Researcher: The target is an XRE family transcriptional regulator from bacteria, and the sequence may be only one domain of it: MIMSNFPDWFTQEYRRWNKTRPGEEDFLAFCSLLGYTPETVLSWMHGESTPQNGEVLSIAGMFSVKVYKVLGLPEPDKEILQAYVSFSNLAGELRSKAAHALWEADVEIKNNRISPQSDEAKAIIAKTFDKWGFAVSGN
The binder is a nanobody, numbered sequentially along the chain, and the starting design is the first reference: QVQLAESGGGLVQPGGSLRLSCSASGGISGFKSMGWYRQAPGKQRELVASIFRIGLELTNYADSVKGRFTISRDNVEKRVYLEMNNLKPEDTAVYYCNAFRDGVSYWGQGTQVTVSS

Structure prediction before any mutation:
Amino acid sequence: MIMSNFPDWFTQEYRRWNKTRPGEEDFLAFCSLLGYTPETVLSWMHGESTPQNGEVLSIAGMFSVKVYKVLGLPEPDKEILQAYVSFSNLAGELRSKAAHALWEADVEIKNNRISPQSDEAKAIIAKTFDKWGFAVSGN
Amino acid sequence: QVQLAESGGGLVQPGGSLRLSCSASGGISGFKSMGWYRQAPGKQRELVASIFRIGLELTNYADSVKGRFTISRDNVEKRVYLEMNNLKPEDTAVYYCNAFRDGVSYWGQGTQVTVSS
């Protein structure tokens, strides 16, 4: 089976999304839903750049984990995908920021072999999400 | 069907405070994400504050309300609150409670907040 390259796959996901909507094609609405600029999204569709890090997680949460296969990347843990669902209904830019924060925290926890339930892991999550504009409740 | 109910709105002078409250039929424990939006006449509805869980509870605020508003969740009273301090005329709007569960967004009917002399 020949897998589509990422630009073609991603463009087809846009076309599928657009067909399920009433009215005319609305690329700007698509970009707003994803939480990225039109320049960034066009660069992905044209193959001028490739999504990385939290961008891939955000795309996976919007469409499917197939983005990982199409990019030749290992799929994320089910726990990470489930955590992403907890904030996938935020407004576009906030949702993409949360996806980036989740990805960065997970990488740091795993790279440093920190137990996910430890106080160290919670501190990393709190610090990383703060960087992306989210504070621990009760501050 | 989940029904959200807001309370606590009203008329207040500039510099005053209000506490909005939101409850859900069946309780709030099943919602991992809740928030407050507001809509002023002639404007689009905008996010004011959100609260969600991913191992720990996190919040986000619109820049215009940071330091003045606090969102919180009380599992004992089964409510989500918005503490609004140092209110300004530009905070005048209908405030809506919002919750997400299983891919579905739920909205309350709204509560009016008016900040005027």
């Amino acid at each position: 089976m020949i897998m589509s390259n990422f630009p073609d796959w991603f463009t087809q996901e846009y076309r599928r999304w657009n067909k399920t909507r009433p009215g005319e094609e609305d690329f700007l609405a698509f970009c707003s839903l994803l939480g990225y600029t039109p320049e960034t999204v066009l660069s992905w569709m044209h193959g001028e750049s490739t999504p990385q890090n939290g961008e891939v997680l955000s795309i996976a949460g919007m469409f499917s984990v197939k983005v990982y296969k199409v990019l030749g990347l290992p799929e994320p843990d089910k726990e990470i995908l489930q955590a992403y669902v907890s904030f996938s209904n935020l407004a576009g830019e906030l949702r993409s920021k949360a996806a980036h924060a989740l990805w960065e925290a997970d990488v740091e926890i795993k790279n440093n072999r920190i137990s996910p339930q430890s106080d160290e892991a919670k501190a990393i999550i709190a610090k990383t999400f703060d960087k992306w504009g989210f504070a621990v409740s009760g501050n | 069907q989940v029904q959200l109910a807001e309370s606590g709105g009203g008329l207040v002078q500039p510099g005053g405070s209000l506490r909005l409250s939101c409850s859900a039929s069946g309780g709030i424990s099943g919602f991992k994400s809740m928030g407050w939006y507001r809509q002023a006449p002639g404007k689009q509805r905008e996010l004011v504050a959100s609260i969600f869980r991913i191992g720990l509870e996190l919040t986000n605020y619109a820049d215009s309300v940071k330091g003045r508003f606090t969102i919180s969740r009380d599992n004992v009273e089964k409510r989500v609150y918005l503490e609004m301090n140092n209110l300004k005329p530009e905070d005048t709007a209908v405030y809506y409670c919002n919750a997400f569960r299983d891919g579905v967004s739920y909205w309350g009917q709204g509560t009016q907040v008016t900040v005027s002399s």
Every structure and every verdict here is a prediction model's reading of the interface, not a laboratory measurement.

Researcher: Round one makes two replacements, p.Ser50Arg in CDR2 and p.Phe100Tyr in CDR3. How does the pair fare?

Modeller: It is a poorer predicted binder, so the reference stays. In the reference, the binder's Ser50 makes only marginal contact with target Leu90, while Phe100 lies against target Asn89. With both changed, the model settles on no reliable placement for either new side chain. Arginine brings bulk and positive charge next to a greasy leucine, which may be part of the problem, but the pair can't be separated.

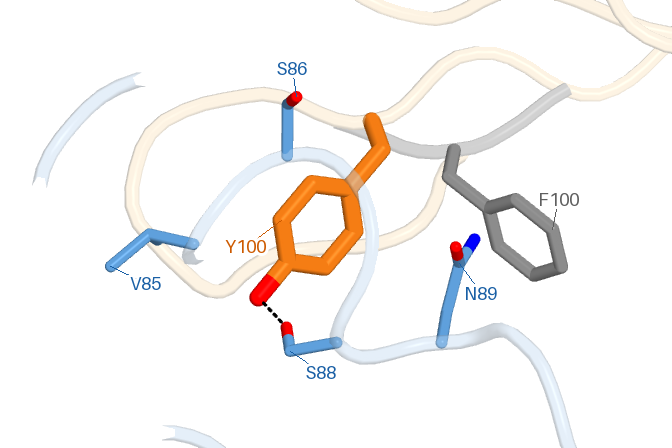
p.Phe100Tyr, with the old side chain in gray, the new one in orange and target residues Val85, Ser86, Ser88 and Asn89 in blue. Only one of the repeated predictions is pictured each time, with dashes for its possible hydrogen bonds; the text goes by what most predictions agree on, which may be fewer bonds.

Researcher: Round two stays in CDR2, with p.Ile54Trp and p.Leu58Tyr together. What does the model say?

Modeller: The double replacement is computed to be unfavorable, and the reference is kept. The binder's Ile54 sits against target Phe87 and Phe129, and Leu58 against target Phe129 and Val136. Neither aromatic newcomer gets a trustworthy position. Both are much larger than what they replace, so crowding is a fair guess, though not one that can be pinned on either residue.

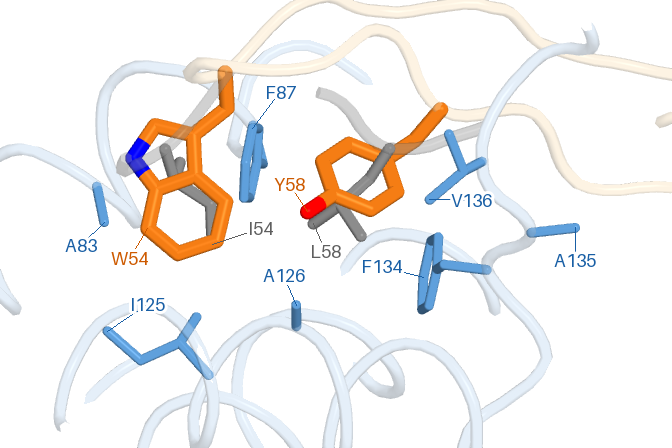
p.Ile54Trp and p.Leu58Tyr beside target residues Ala83, Phe87, Ile125, Ala126, Phe134, Ala135 and Val136.

Researcher: In round three, position 58 changes alone: p.Leu58Phe. Better or worse?

Modeller: Neither; it comes out about level, and the reference isn't replaced. Phe58 reaches more of the target than Leu58 does, touching Ile125, Ala126, Phe129, Phe134, Ala135 and Val136. Elsewhere, the binder's Leu56 loses its contact with target Ile125, and the Thr59 side chain loses its hydrogen bond to the backbone of target Ala135. The gains and losses possibly cancel.

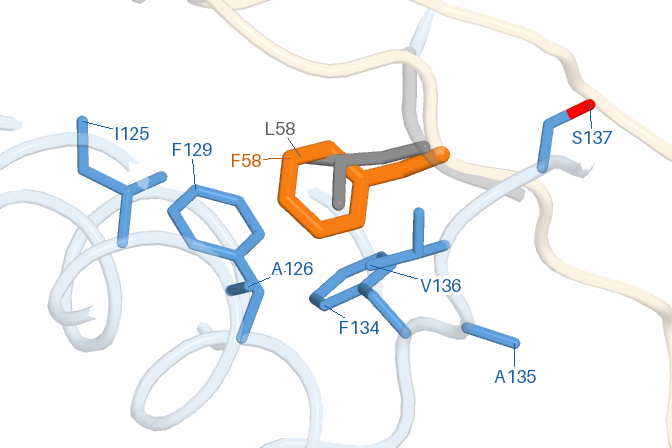
p.Leu58Phe among target residues Ile125, Ala126, Phe129, Phe134, Ala135, Val136 and Ser137.

Researcher: Round four is a small trim in CDR2, p.Ile51Val. Does it matter?

Modeller: It does: this is a poorer predicted binder, and the reference holds. Ile51 makes only a slight contact with target Ser137, and Val51 has no dependable pose at all. Valine is just one carbon smaller and equally greasy, so the contacts don't really explain the drop.

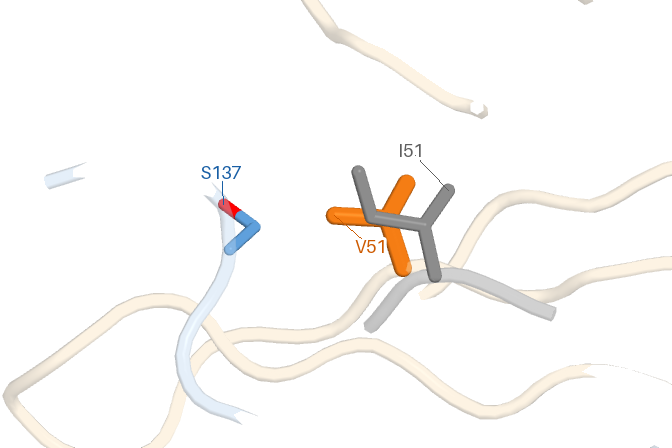
p.Ile51Val near target residue Ser137.

Researcher: Round five makes three CDR2 replacements at once: p.Phe52Ile, p.Leu56Phe and p.Leu58Ala. What happens?

Modeller: The trio is computed to be unfavorable, leaving the reference as it was. Before the change, the binder's Phe52 rests on target Phe87 and Phe134, Leu56 on Ile125 and Val136, and Leu58 on Phe129 and Val136. Afterward, none of the three has a position the model trusts. Isoleucine and alanine both offer less surface than the residues they replace, which may weaken the greasy contact, but no single change can be blamed.

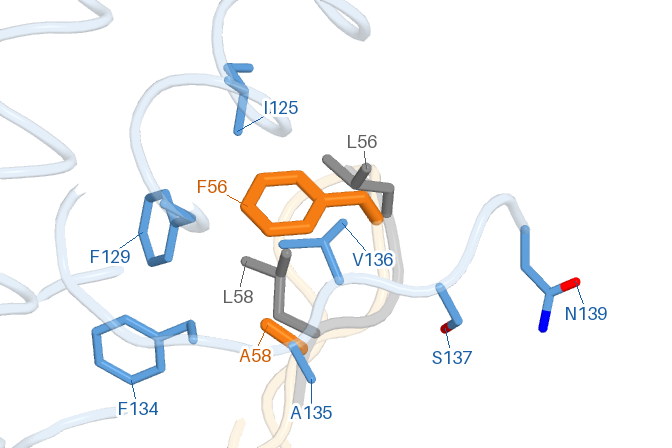
p.Leu56Phe and p.Leu58Ala with target residues Ile125, Phe129, Phe134, Ala135, Val136, Ser137 and Asn139.

Researcher: Round six pairs p.Ile51Tyr with p.Leu58Tyr. How does that compare?

Modeller: Far worse than the reference, which remains in place. Ile51's light touch on target Ser137 and Leu58's packing against target Phe129 and Val136 both give way to tyrosines without a confident placement. Phenylalanine alone at 58 is roughly neutral, so an aromatic ring there isn't ruled out in itself. Tyrosine's added polar hydroxyl may be unwelcome, or the trouble may come from position 51.

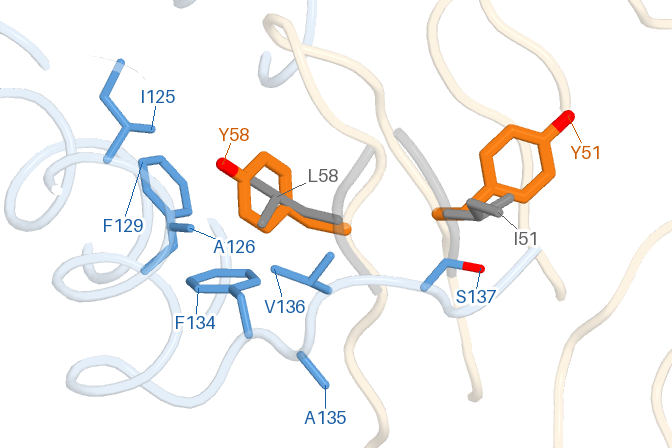
p.Leu58Tyr and p.Ile51Tyr facing target residues Ile125, Ala126, Phe129, Phe134, Ala135, Val136 and Ser137.

Researcher: Round seven returns to position 54 with a single replacement, p.Ile54Val. What is the verdict?

Modeller: A far better predicted binder, and it becomes the reference. Val54 keeps the contacts with target Phe87 and Phe129 and adds Ala83. Nearby, the binder's Phe52 now also touches target Ser86, and the backbone of Arg53 forms a hydrogen bond to that same serine. Valine is greasy like isoleucine but smaller, which probably suits a spot with limited room.

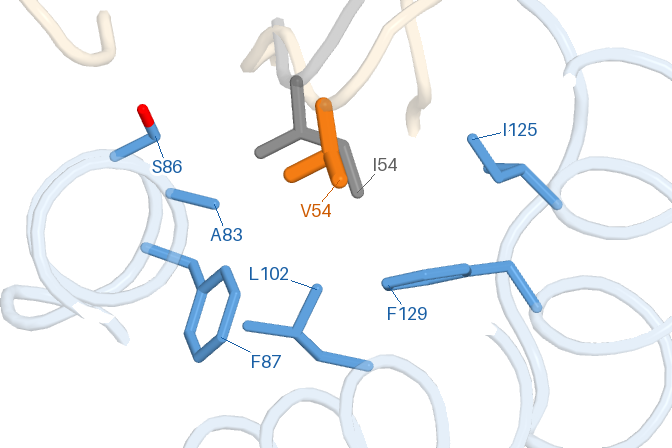
p.Ile54Val against target residues Ala83, Ser86, Phe87, Leu102, Ile125 and Phe129.

Researcher: Round eight starts from that design and combines p.Lys32Val in CDR1 with p.Val54Tyr in CDR2. Does the pair help?

Modeller: No, it is a poorer predicted binder, and the Val54 design stays the reference. Lys32 lies along target Val85 and Ser86; Val32 keeps only Ser86. Tyr54 holds on to target Ala83 and Phe129 and picks up Leu102 and Ile125, but gives up Phe87. The binder's Phe100 gains target Val85. Against that, Phe52 loses Ser86, Arg53 loses its backbone hydrogen bond to Ser86, and Glu57 loses a hydrogen bond to Ser137. The bulkier tyrosine may be disturbing its neighbors, though Lys32 changes too.

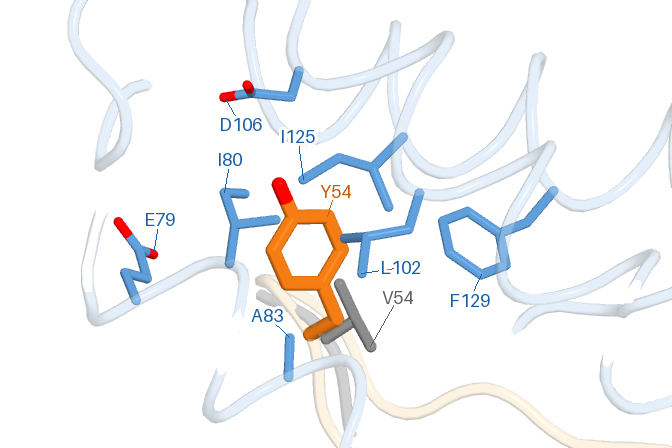
p.Val54Tyr among target residues Glu79, Ile80, Ala83, Leu102, Asp106, Ile125 and Phe129.

Researcher: Round nine tests CDR2 position 56 by itself, with p.Leu56Tyr. The outcome?

Modeller: Strongly unfavorable by computation, so there is no new reference. Leu56 nestles against target Lys122, Ile125 and Val136, whereas Tyr56 has no pose worth relying on. A larger side chain carrying a polar hydroxyl is probably a poor match for this mostly greasy patch.

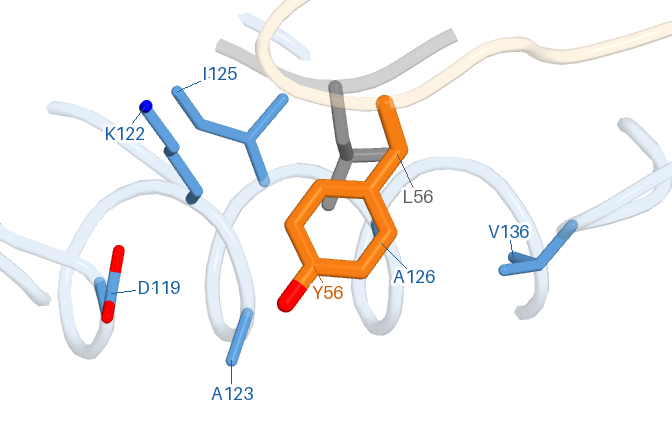
p.Leu56Tyr near target residues Asp119, Lys122, Ala123, Ile125, Ala126 and Val136.

Researcher: Round ten changes three residues: p.Ser33Gln in CDR1, with p.Phe52Trp and p.Glu57Trp in CDR2. How do they do together?

Modeller: Much worse, and the reference is unchanged. Ser33 hydrogen-bonds to target Asn89, Phe52 covers target Ser86, Phe87 and Phe134, and Glu57 both hydrogen-bonds to and packs against target Ser137. All three replacements lack a confident position. Each is larger than its predecessor, so crowding is plausible, but the round doesn't show which one does the damage.

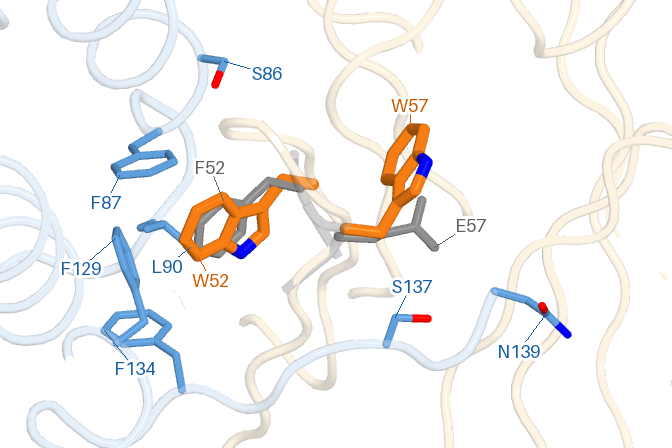
p.Phe52Trp and p.Glu57Trp beside target residues Ser86, Phe87, Leu90, Phe129, Phe134, Ser137 and Asn139.

Researcher: Round eleven joins p.Leu58Val in CDR2 to p.Ser105Asn in CDR3. What does the model make of it?

Modeller: A better predicted binder, which takes over as the reference. Val58 stays on target Phe129 and exchanges Val136 for Phe134. Ser105 has no steady contact with the target, while Asn105 hydrogen-bonds to target Asn89. There are costs: Thr59 no longer packs on Ser137, Asn60 loses its hydrogen bond to the backbone of Gly133, and the binder's Asn98 loses its own to Asn89. The new polar contact at 105 may help, but credit can't be divided between the two replacements.

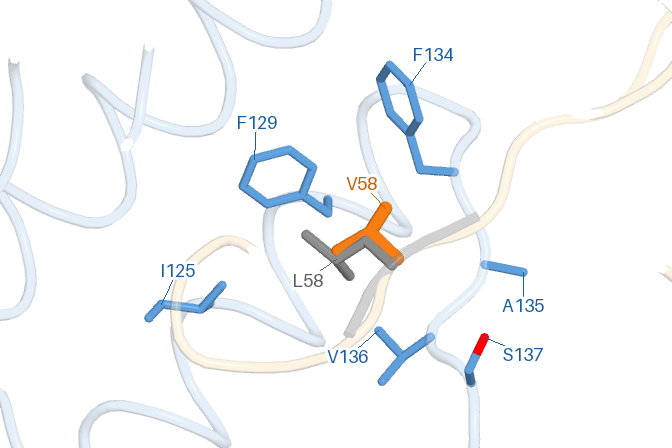
p.Leu58Val with target residues Ile125, Phe129, Phe134, Ala135, Val136 and Ser137.

Researcher: Round twelve modifies that new residue alone, p.Asn105Gln. Is the longer side chain tolerated?

Modeller: Not in the predictions: it is a far poorer predicted binder, and Asn105 stays in the reference. Gln105 still lies against target Asn89 but no longer hydrogen-bonds to it, and Phe52 lets go of target Ser86. Both residues carry the same amide group, so the extra length of glutamine is the likely culprit.

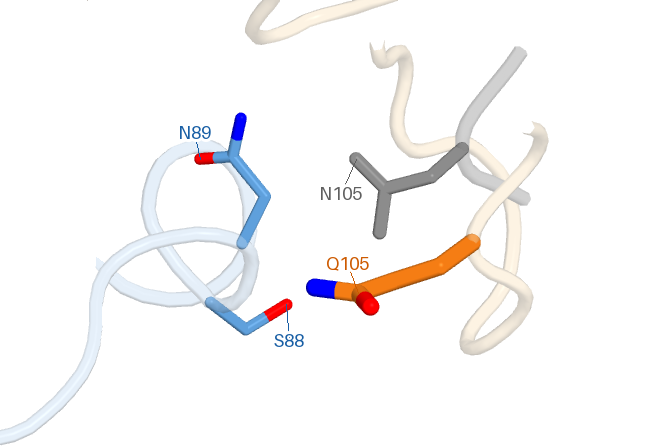
p.Asn105Gln at target residues Ser88 and Asn89.

Researcher: Round thirteen goes back to position 56 with p.Leu56Ile. Does that shift anything?

Modeller: Yes, it is computed to be favorable and becomes the reference. Ile56 keeps target Lys122, Ile125 and Val136 and adds Ala126. In exchange, Glu57 loses its hydrogen bonds to target Ser137, including the one between backbones. Isoleucine is as greasy as leucine and the same size, so its different branching may simply fit this patch better.

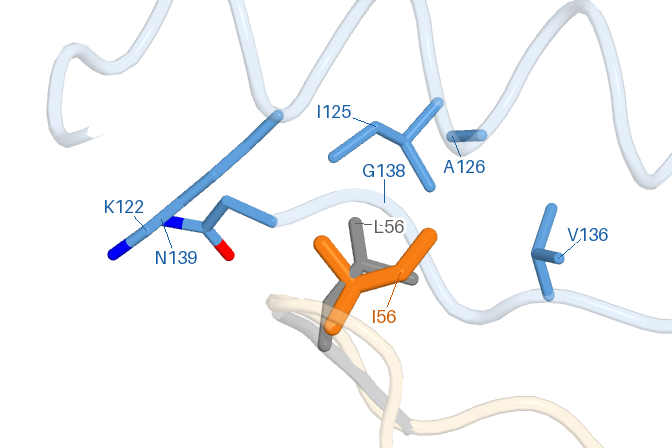
p.Leu56Ile against target residues Lys122, Ile125, Ala126, Val136, Gly138 and Asn139.

Researcher: Round fourteen puts a side chain where CDR2 has none, p.Gly55Leu. What follows?

Modeller: A much poorer predicted binder, so the reference keeps its glycine. Gly55 only grazes target Lys122, while Leu55 packs against target Ile125. The backbone pairing between Glu57 and target Ser137 returns, and Phe100 gains Ser88; the one listed loss is Phe52's contact with Leu90. On contacts alone this looks like a gain, so they don't explain the verdict.

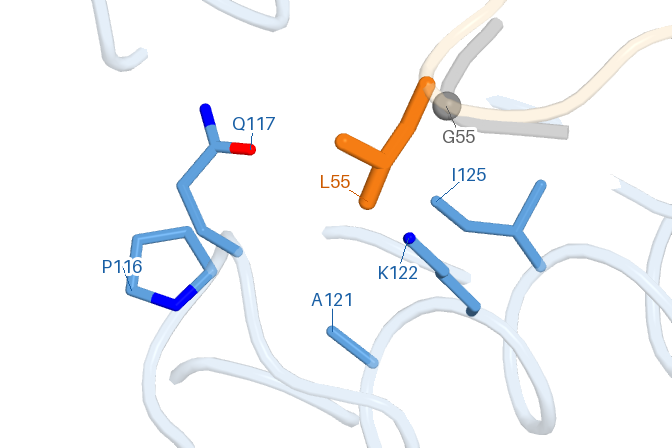
p.Gly55Leu near target residues Pro116, Gln117, Ala121, Lys122 and Ile125.

Researcher: Round fifteen combines p.Gly30Ser in CDR1 with p.Ser50Thr and p.Val58Leu in CDR2. And this one?

Modeller: It is a better predicted binder and replaces the reference. Residue 30 has no steady target contact before or after. Thr50 packs on target Leu90, which Ser50 barely meets, perhaps thanks to threonine's extra methyl group. Leu58 keeps target Phe129 but drops Phe134. Lys32 gains Val85, Glu57 regains its backbone hydrogen bond with Ser137, and Thr59 packs on Ser137 again. Phe52 loses Leu90, Val54 loses Ala83 and Ile56 loses Val136. The three replacements share the credit.

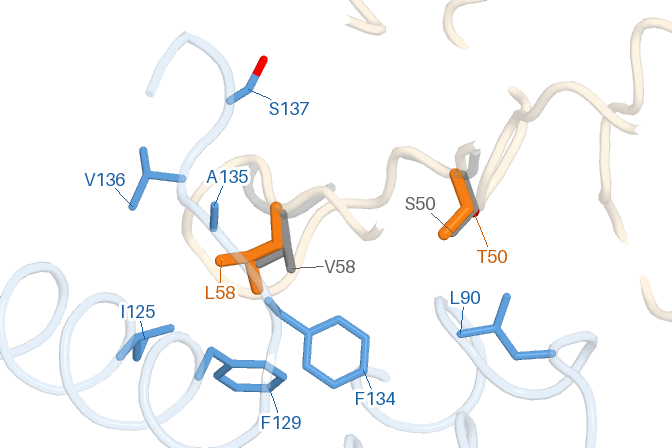
p.Val58Leu and p.Ser50Thr with target residues Leu90, Ile125, Phe129, Phe134, Ala135, Val136 and Ser137.

Researcher: Which design stands as the overall best?

Modeller: The one from round fifteen, a far better predicted binder than the starting design: QVQLAESGGGLVQPGGSLRLSCSASGGISSFKSMGWYRQAPGKQRELVATIFRVGIELTNYADSVKGRFTISRDNVEKRVYLEMNNLKPEDTAVYYCNAFRDGVNYWGQGTQVTVSS

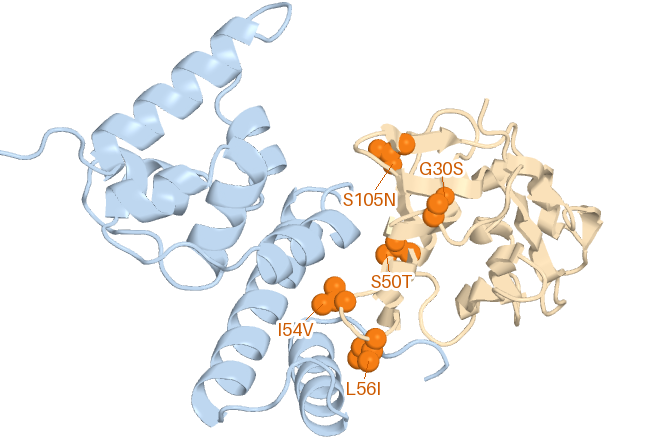
The whole final complex, with the target in pale blue, the binder in pale orange and the side chains that differ from the start as orange spheres.

Researcher: So what does this target want from a binder?

Modeller: The predictions favor a greasy CDR2 set against the target's Phe87, Ile125, Phe129 and Phe134, framed by hydrogen bonds. Position 54 wants a compact greasy residue: valine clearly beats isoleucine, and the rounds with tryptophan or tyrosine there do poorly, though always with a partner change. Position 56 favors isoleucine over leucine and strongly disfavors tyrosine. Position 58 is less settled. Leucine and valine both appear in improved designs, phenylalanine is neutral, and tyrosine and alanine appear only in losing combinations.

Researcher: And the other positions?

Modeller: Phe52 is worth keeping as a broad aromatic contact, since both combinations that replace it fare worse. Position 51 favors isoleucine over valine, and Gly55 is best left bare, though the contacts explain neither preference. Threonine at 50 looks promising but is never tested alone. For the polar contacts, Asn105 suits target Asn89 and glutamine clearly doesn't, while Ser33 also hydrogen-bonds to Asn89. Glu57, Thr59 and Asn60 bond with the target's closing loop, around Gly133, Ala135 and Ser137; Thr59 and Asn60 are never varied, so their importance is inferred from contacts alone. Above all, the predictions warn against assuming that a bigger side chain, or a longer list of contacts, makes a better binder.